Student: The target is the addiction module toxin RelE from Bacteroidota.

Target sequence: MNYNVIATHRFEKEIKRLVKKYPSLKTEFSLLIHQLKQSPKKGINIGNNCYKIRLAIASKGKGKSGGARVISYLYNSNETVYLLTVYDKNEKSGLKPNELKEMIENLVLD

Starting binder: GIDKFIAYLKKLFKKANDPDLASLLEELISFLEHDGKDNPIERRLVLFYGLQQTQQAIKDANDSKKGKKISKSDKEILAMAEEAIKKMLQ

Predicted structure:
């Protein structure tokens, strides 16, 4: 089964900024897209059909800064994975209480 | 508690030779240290995820048809990780 993977406008801005800051993320993100097409439930199920996925960030000294997190939303009716947001763990500890719900509500789903 | 468990996973990670096993342990350690350390709800989600991934890895390691070969020591590491995660989930 091959799912569509669609990035939101928010996600595209965020990944573009992070790839500019951490070039190694370009390869990690490309691999993630490929994996999600075949395995749309990749990551930790955080509810609301959303998954949290870790992307490694190459760092000086391999100190494990936590990497980046991608939040996906699985919409089975359309066989589509929406990429909602991506953030660097060094910059953001996590989502605000209602942020996930708001991102899903802002999706234009037919 | 959680600090001792993370330290235990780090010891297992240092001993792991199989790249997929090392990646699994590294991922769990990252999630526990950066997402689940001070959030008990997310910690439990991470532990459940880790259990599922570890159990799948054990199943794959025992599937002679897949041809996946990991060392006896890496199989022991998988079993130790599974047991430790199960205890944390109780």
């Amino acid at each position: 089964m091959n799912y569509n993977v669609i990035a939101t406008h928010r996600f595209e801005k965020e990944i573009k900024r992070l790839v500019k800051k951490y070039p190694s993320l370009k390869t990690e993100f490309s691999l993630l897209i490929h994996q999600l097409k075949q395995s749309p439930k990749k990551g930790i199920n955080i509810g609301n059909n959303c998954y949290k996925i870790r992307l490694a960030i190459a760092s000086k000294g391999k100190g494990k800064s936590g990497g980046a997190r991608v939040i996906s939303y699985l919409y089975n009716s359309n066989e589509t994975v929406y990429l909602l947001t991506v953030y660097d763990k060094n910059e953001k500890s996590g989502l605000k209480p209602n942020e996930l719900k708001e991102m899903i509500e802002n999706l234009v789903l037919d | 508690g959680i600090d001792k468990f993370i330290a235990y996973l780090k010891k297992l990670f240092k001993k792991a030779n199989d790249p997929d096993l090392a990646s699994l342990l590294e991922e769990l350690i990252s999630f526990l240290e950066h997402d689940g350390k001070d959030n008990p709800i997310e910690r439990r989600l991470v532990l459940f995820y880790g259990l599922q991934q570890t159990q799948q890895a054990i199943k794959d390691a025992n599937d002679s048809k897949k041809g996946k070969k990991i060392s006896k020591s890496d199989k022991e590491i998988l079993a130790m990780a599974e047991e430790a995660i199960k205890k944390m989930l109780q």

Every structure and effect discussed here is predicted, and none rests on a binding measurement.

What do Glu27→Arg, Phe31→Tyr and Asp35→Asn do together in the binder's helix 2?

Tutor: The predicted effect is strongly negative, so the start remains the running best. There, Glu27 grazes target Arg54, Phe31 rests against target Ile44, Lys52, Arg54 and Arg69, and Asp35 forms salt bridges with target Lys52, Arg69 and Lys89. The mutant cannot be placed reliably. Losing acids beside such a basic surface probably hurts, but no single mutation can be blamed.

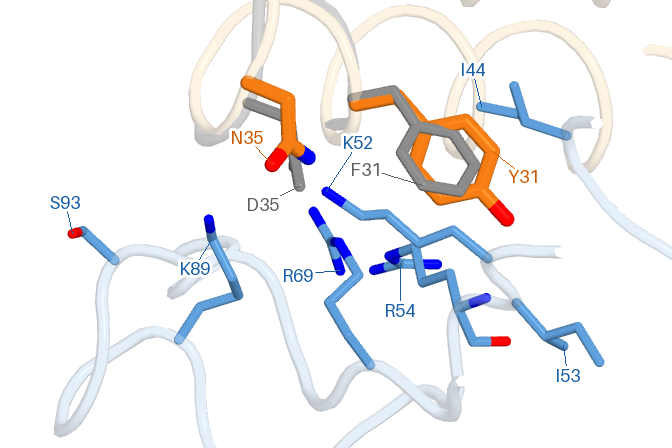
Phe31→Tyr and Asp35→Asn, laid onto the earlier pose near target Ile44, Lys52, Arg54, Arg69 and Lys89, with old side chains gray, new ones orange and target residues blue. Here and below, any dashes link polar atoms that lie close in one sampled model; a bond that most other predictions lack is treated as absent in the text.

Student: What about Asp35→Ala alone?

Tutor: This is expected to be a much weaker binder. Alanine has no carboxylate to pair with target Lys52, Arg69 and Lys89, and no dependable binding mode emerges. That suggests the salt bridges anchor helix 2.

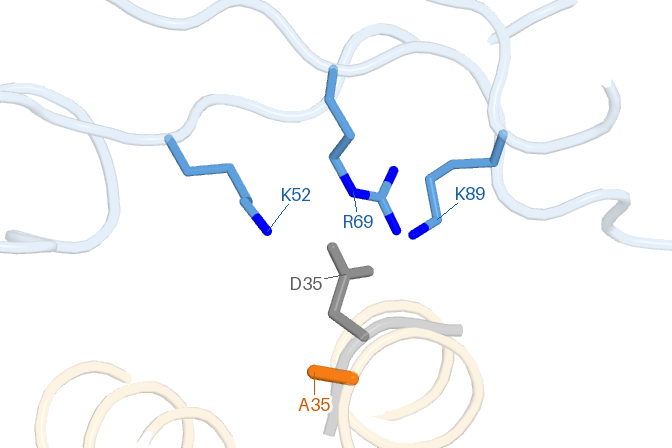
Asp35→Ala on the earlier pose, beside target Lys52, Arg69 and Lys89.

Student: And Ser30→Tyr and His34→Arg in helix 2, with Val46→Met in helix 3?

Tutor: Their predicted effect is very negative, and the pose becomes uncertain. In the running best, Ser30 hydrogen-bonds to target Arg54, Arg69 and the Gly66 backbone. His34 lies along the target's Lys64 to Gly66 loop, and Val46 meets target Ile44. Tyrosine may crowd the site and arginine may be repelled, though their effects cannot be separated.

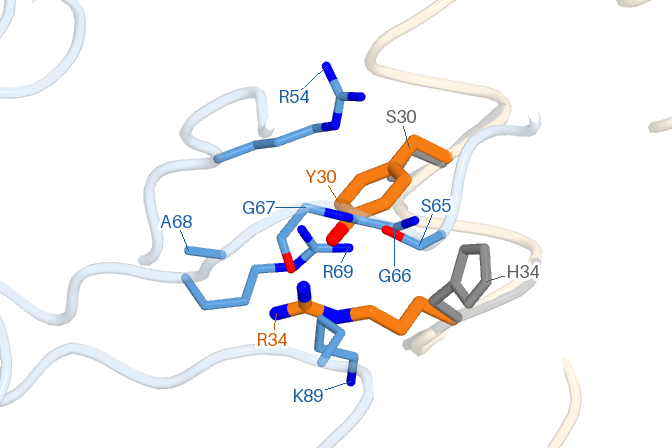
His34→Arg and Ser30→Tyr on the earlier pose, near target Arg54, Ser65, Gly66, Arg69 and Lys89.

Student: How does Glu26→Arg, in helix 2, fare?

Tutor: It is expected to be a weaker binder. Both side chains only brush target Arg54, so the contacts don't explain the difference. Repulsion between the arginines is a plausible cause.

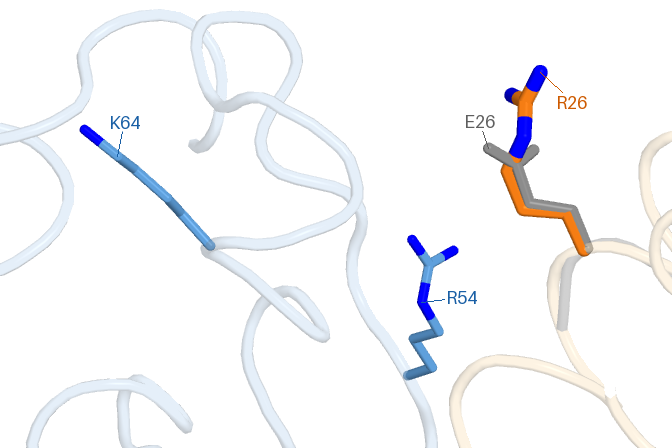
Glu26→Arg with target Arg54 and Lys64.

Student: What happens with Tyr49→Leu in helix 3?

Tutor: The predicted effect is large and negative. Tyr49 lies against target Gly43 and Ile44, whereas the leucine mutant has no trustworthy placement. Glycine leaves the backbone exposed, and a flat ring may cover that surface better than a branched side chain.

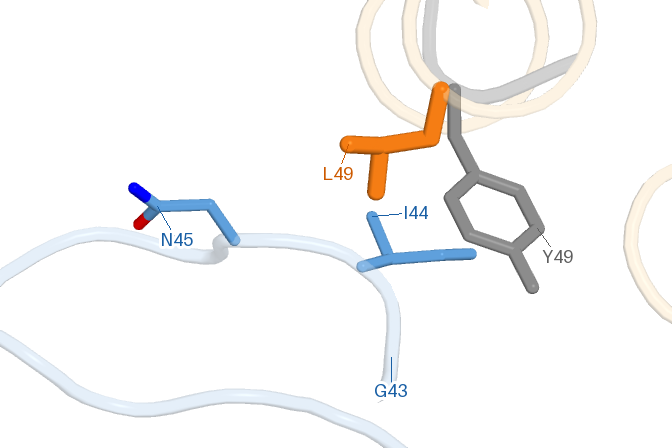
Tyr49→Leu on the earlier pose, by target Gly43, Ile44 and Asn45.

Student: And Glu26→Asp?

Tutor: This mutant is expected to be a stronger binder and becomes the running best. Where glutamate hardly meets target Arg54, aspartate forms a salt bridge, although binder His34 loses its hydrogen bond to the target's Lys64 backbone. The charge is unchanged, so the shorter side chain presumably positions it better.

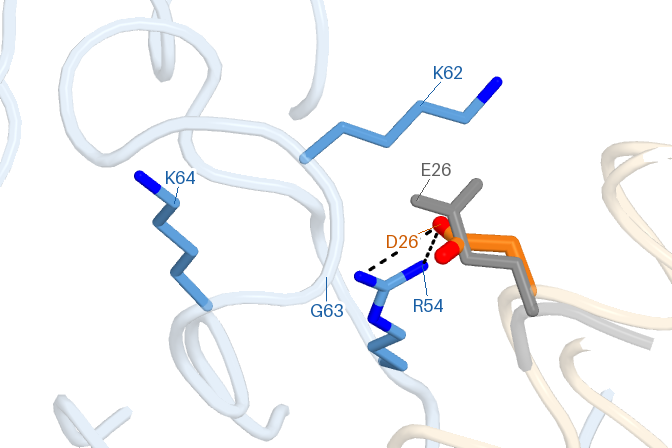
Glu26→Asp with target Arg54, Lys62, Gly63 and Lys64.

Student: With Asp26 carried forward, what does Phe31→Ile do?

Tutor: Its predicted effect is strongly negative, leaving no reliable pose. Phe31 sits among target Ile44, Lys52, Arg54 and Arg69, where the long basic side chains also offer surfaces for packing. Isoleucine is hydrophobic too, so the ring's shape and reach seem to matter.

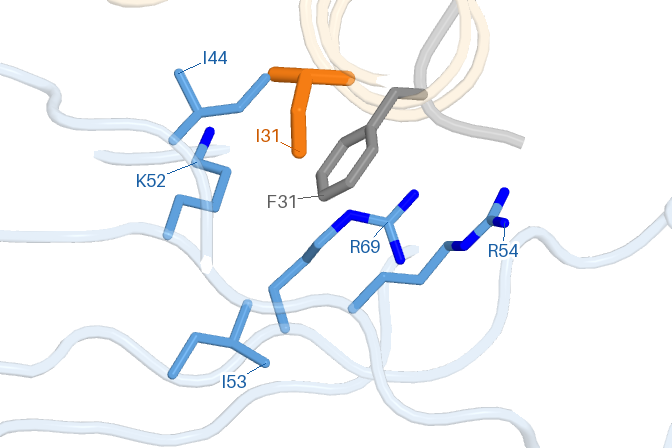
Phe31→Ile among target Ile44, Lys52, Ile53, Arg54 and Arg69.

Student: What about Glu27→Tyr?

Tutor: A much weaker binder is expected. Glu27 only skims target Arg54, while tyrosine presses against it and hydrogen-bonds to its backbone. Binder Phe31 also gains contact with target Ile53, but binder Ser30 loses its hydrogen bond to Arg54. That loss and the missing negative charge may contribute, though the contacts hardly explain so large a drop.

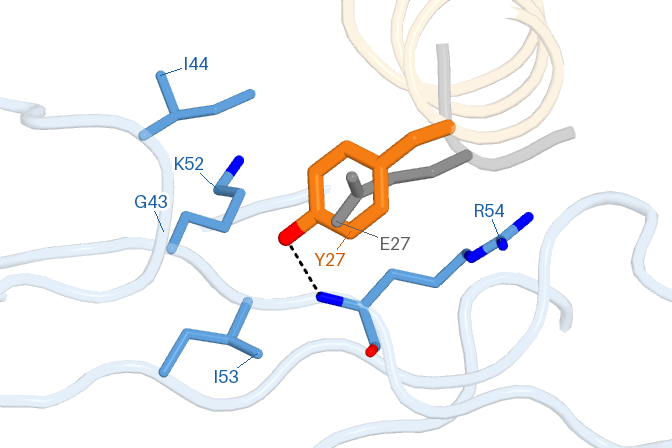
Glu27→Tyr with target Gly43, Ile44, Lys52, Ile53 and Arg54.

Student: Suppose Phe31→Tyr, Asp35→Arg and Tyr49→Ser come together.

Tutor: The predicted effect is heavily negative, with no settled placement. Arginine brings positive charge to where Asp35 pairs with target Lys52, Arg69 and Lys89. Serine removes the ring over target Gly43 and Ile44, and tyrosine adds a hydroxyl at Phe31's packing site. Any of these could contribute.

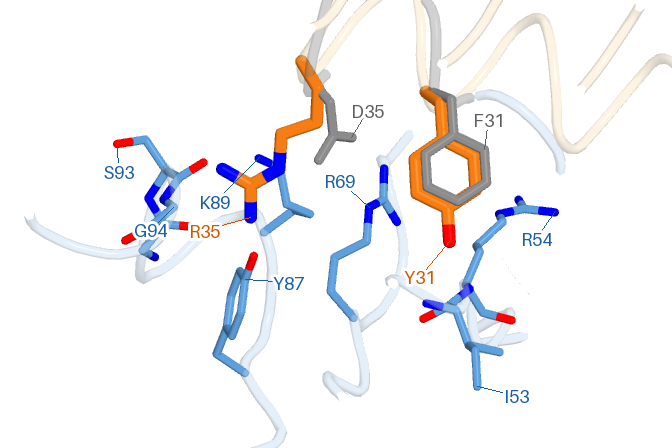
Phe31→Tyr and Asp35→Arg on the earlier pose, near target Arg54, Arg69, Tyr87 and Lys89.

Student: What does Tyr49→Gly do by itself?

Tutor: It is expected to give a far weaker binder. Glycine scarcely reaches target Ile44 and Asn45, and the binder shifts. Its Glu27 moves against target Gly43 and Ile44, while its Ser30 trades hydrogen bonds to target Gly66 and Arg69 for one to Ser65. The tyrosine on helix 3 thus appears to help hold helix 2 in place as well.

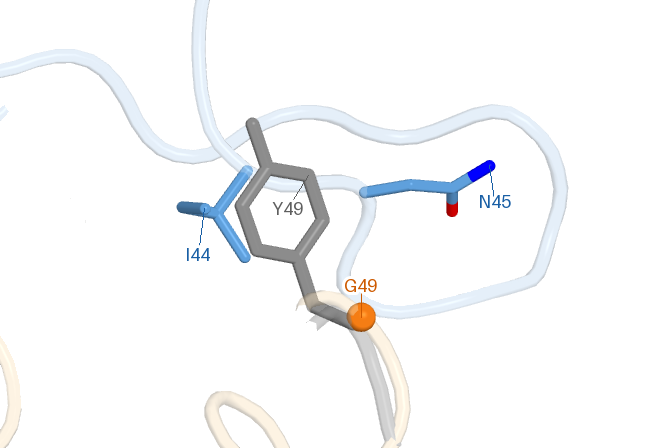
Tyr49→Gly near target Ile44 and Asn45, with the old binder laid onto the new pose.

Student: And Asp35→Gln?

Tutor: The predicted effect is sharply negative, and the complex is no longer well defined. Glutamine can hydrogen-bond, but it cannot replace the salt bridges to target Lys52, Arg69 and Lys89. As with alanine, the missing charge is the likely problem.

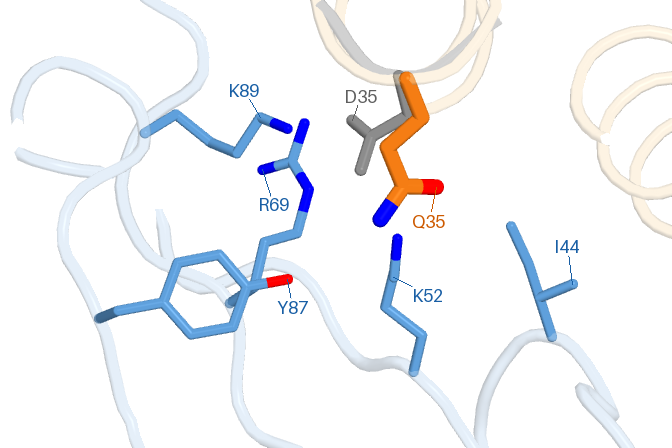
Asp35→Gln on the earlier pose, near target Lys52, Arg69, Tyr87 and Lys89.

Student: How about Phe31→Asp?

Tutor: This is expected to be a much weaker binder, with no credible pose. An acid might seem suited to target Lys52, Arg54 and Arg69, but it gives up the ring's packing against them and Ile44. Together with the isoleucine mutant, this points to a need for a broad aromatic side chain.

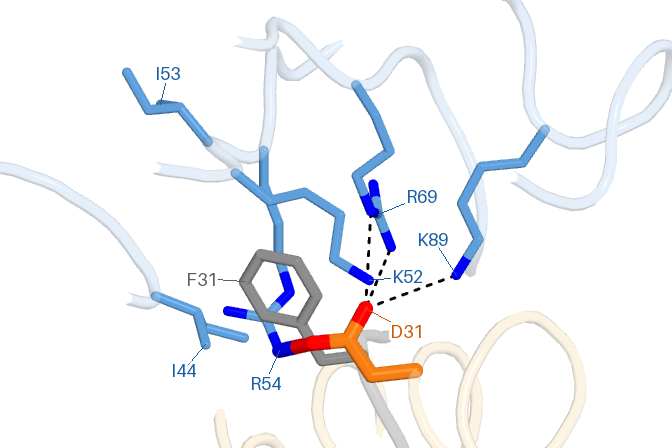
Phe31→Asp among target Ile44, Lys52, Arg54 and Arg69.

Student: What follows from Ser30→Gln?

Tutor: The predicted effect is negative. Glutamine still leans on target Arg54 but loses serine's hydrogen bonds to Arg54, Arg69 and the Gly66 backbone. Binder Asp26 also loses its salt bridge to Arg54, so the longer side chain seems to disturb its neighbours.

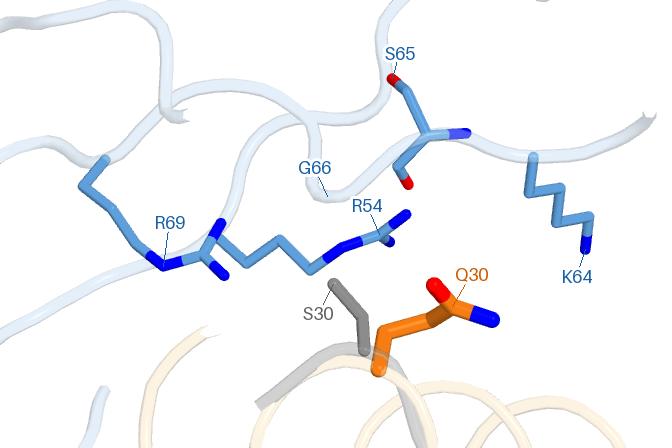
Ser30→Gln with target Arg54, Lys64, Ser65, Gly66 and Arg69.

Student: And Glu27→Asp with Asp35→Ser and Tyr49→Arg?

Tutor: Together they are expected to make a far weaker binder, whose position is unresolved. The mutant shortens an acid near target Arg54, removes the charge facing target Lys52, Arg69 and Lys89, and replaces the ring over target Gly43 and Ile44. Single mutants make positions 35 and 49 likely culprits, but Asp27's share is unknown.

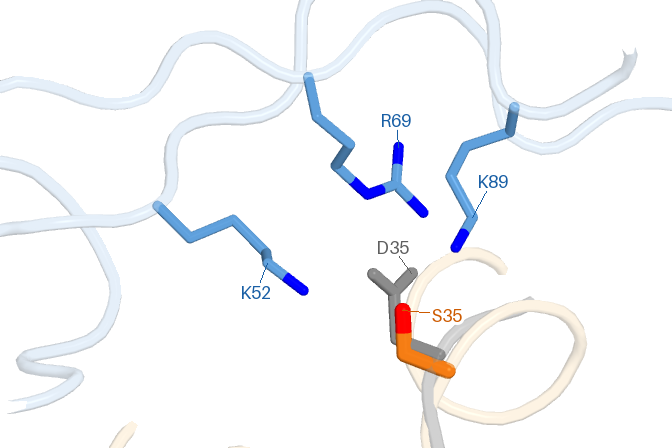
Asp35→Ser on the earlier pose, beside target Lys52, Arg69 and Lys89.

Student: What does Ser30→Asp do?

Tutor: The predicted effect is positive, and Asp30 joins Asp26 in the running best. Aspartate stays against target Arg54 and forms salt bridges with Arg54 and Arg69 where serine makes hydrogen bonds. Binder Glu27 also settles against Arg54, although binder positions 30 and 34 lose their contacts with target Gly66. A short, charged side chain apparently repays that loss.

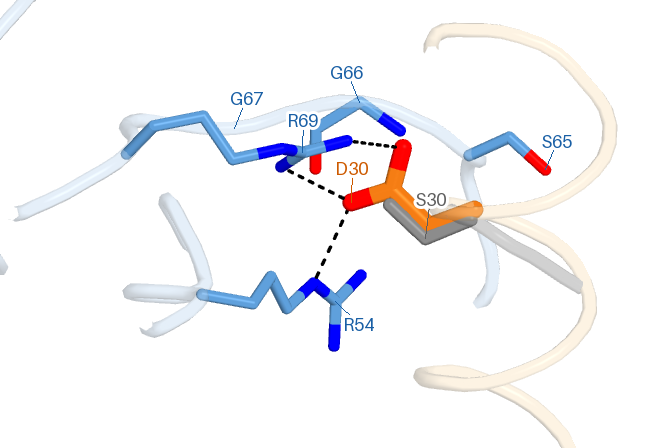
Ser30→Asp with target Arg54, Ser65, Gly66, Gly67 and Arg69.

Student: How does Glu42→Tyr, in helix 3, compare with that design?

Tutor: It is expected to be a much weaker binder. Glu42 forms a salt bridge with target Lys52, which tyrosine merely grazes. Binder His34 regains its contacts with target Gly66, but these seem a poor substitute for the charge pair.

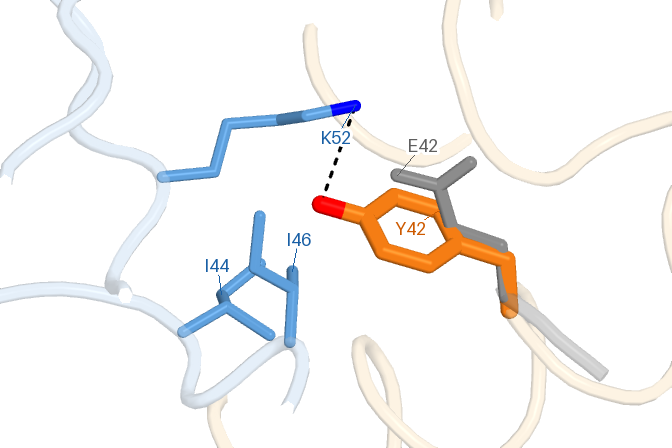
Glu42→Tyr with target Ile44, Ile46 and Lys52.

Student: And Glu33→Gln in helix 2?

Tutor: The predicted effect is roughly neutral, so the running best keeps Glu33. Glutamate has no lasting contact with the target. Glutamine only brushes target Gly63, while binder His34 picks up contact with target Gly66. This charge probably matters little because it has no steady partner.

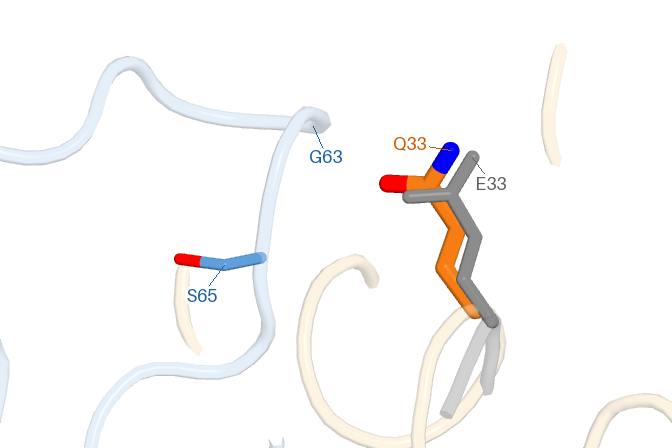
Glu33→Gln with target Gly63 and Ser65.

Student: What about Asp26→His?

Tutor: Here the predicted effect is strongly negative. The salt bridge with target Arg54 dwindles to a glancing contact, and binder Glu27 no longer rests on that arginine, though binder His34 gains contact with target Gly66. Among the residues tried at position 26, only aspartate seems to combine suitable charge and reach.

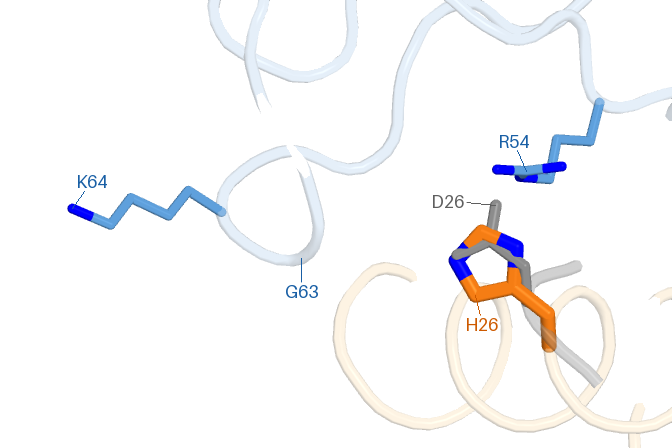
Asp26→His with target Arg54, Gly63 and Lys64.

Student: What do His34→Gln in helix 2 and Leu45→Met and Val46→Ile in helix 3 do together?

Tutor: The mutant is expected to be a stronger binder and becomes the running best. Gln34 keeps the hydrogen bond from its own backbone to target Lys89. Leu45 only skims target Ile44 and Asn45, whereas Met45 nestles against target Ile46. The binder's own Ile46 meets target Ile44, as valine does. Fuller hydrophobic packing may explain the gain, but no mutant isolates any of these mutations.

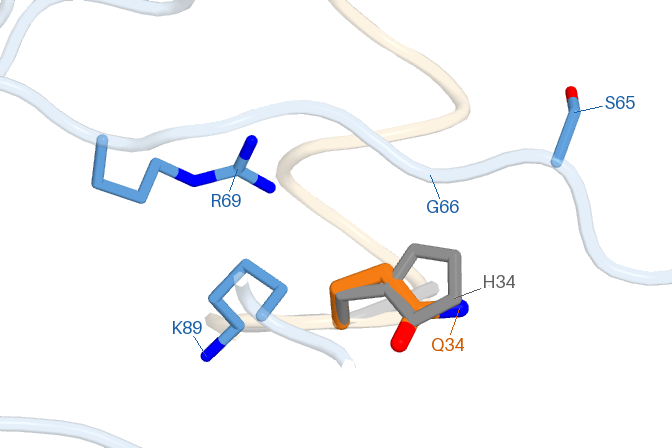
His34→Gln with target Ser65, Gly66, Arg69 and Lys89.

Student: Which design is best overall?

Tutor: That one, which is expected to be a far stronger binder than the start and has a confidently predicted interface. It carries Glu26→Asp, Ser30→Asp, His34→Gln, Leu45→Met and Val46→Ile.

Final binder: GIDKFIAYLKKLFKKANDPDLASLLDELIDFLEQDGKDNPIERRMILFYGLQQTQQAIKDANDSKKGKKISKSDKEILAMAEEAIKKMLQ

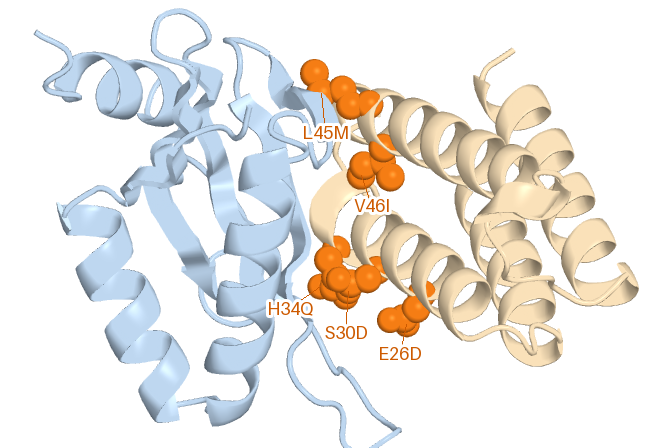
The whole final complex, with the target pale blue, the binder pale orange and side chains that differ from the start as orange spheres.

Student: So what does this target want from a binder?

Tutor: The predictions favor well-placed acids around aromatic and hydrophobic packing. On binder helix 2, that means Asp26 facing target Arg54, Asp30 facing Arg54 and Arg69, and Asp35 facing Lys52, Arg69 and Lys89. On helix 3, Glu42 pairs with target Lys52.

For packing, they favor binder Phe31 among target Ile44 and the basic side chains, and Tyr49 over target Gly43 and Ile44. Binder Met45 and Ile46 meet the isoleucines of the target's strand, though they are supported only as a set with Gln34. Binder position 33 tolerates glutamine.

They argue against removing the paired acids, replacing the rings at 31 and 49 with nonaromatic side chains, or putting arginine at 26, tyrosine at 27 or glutamine at 30. Negative charge is favored where it can reach a basic partner without displacing a ring.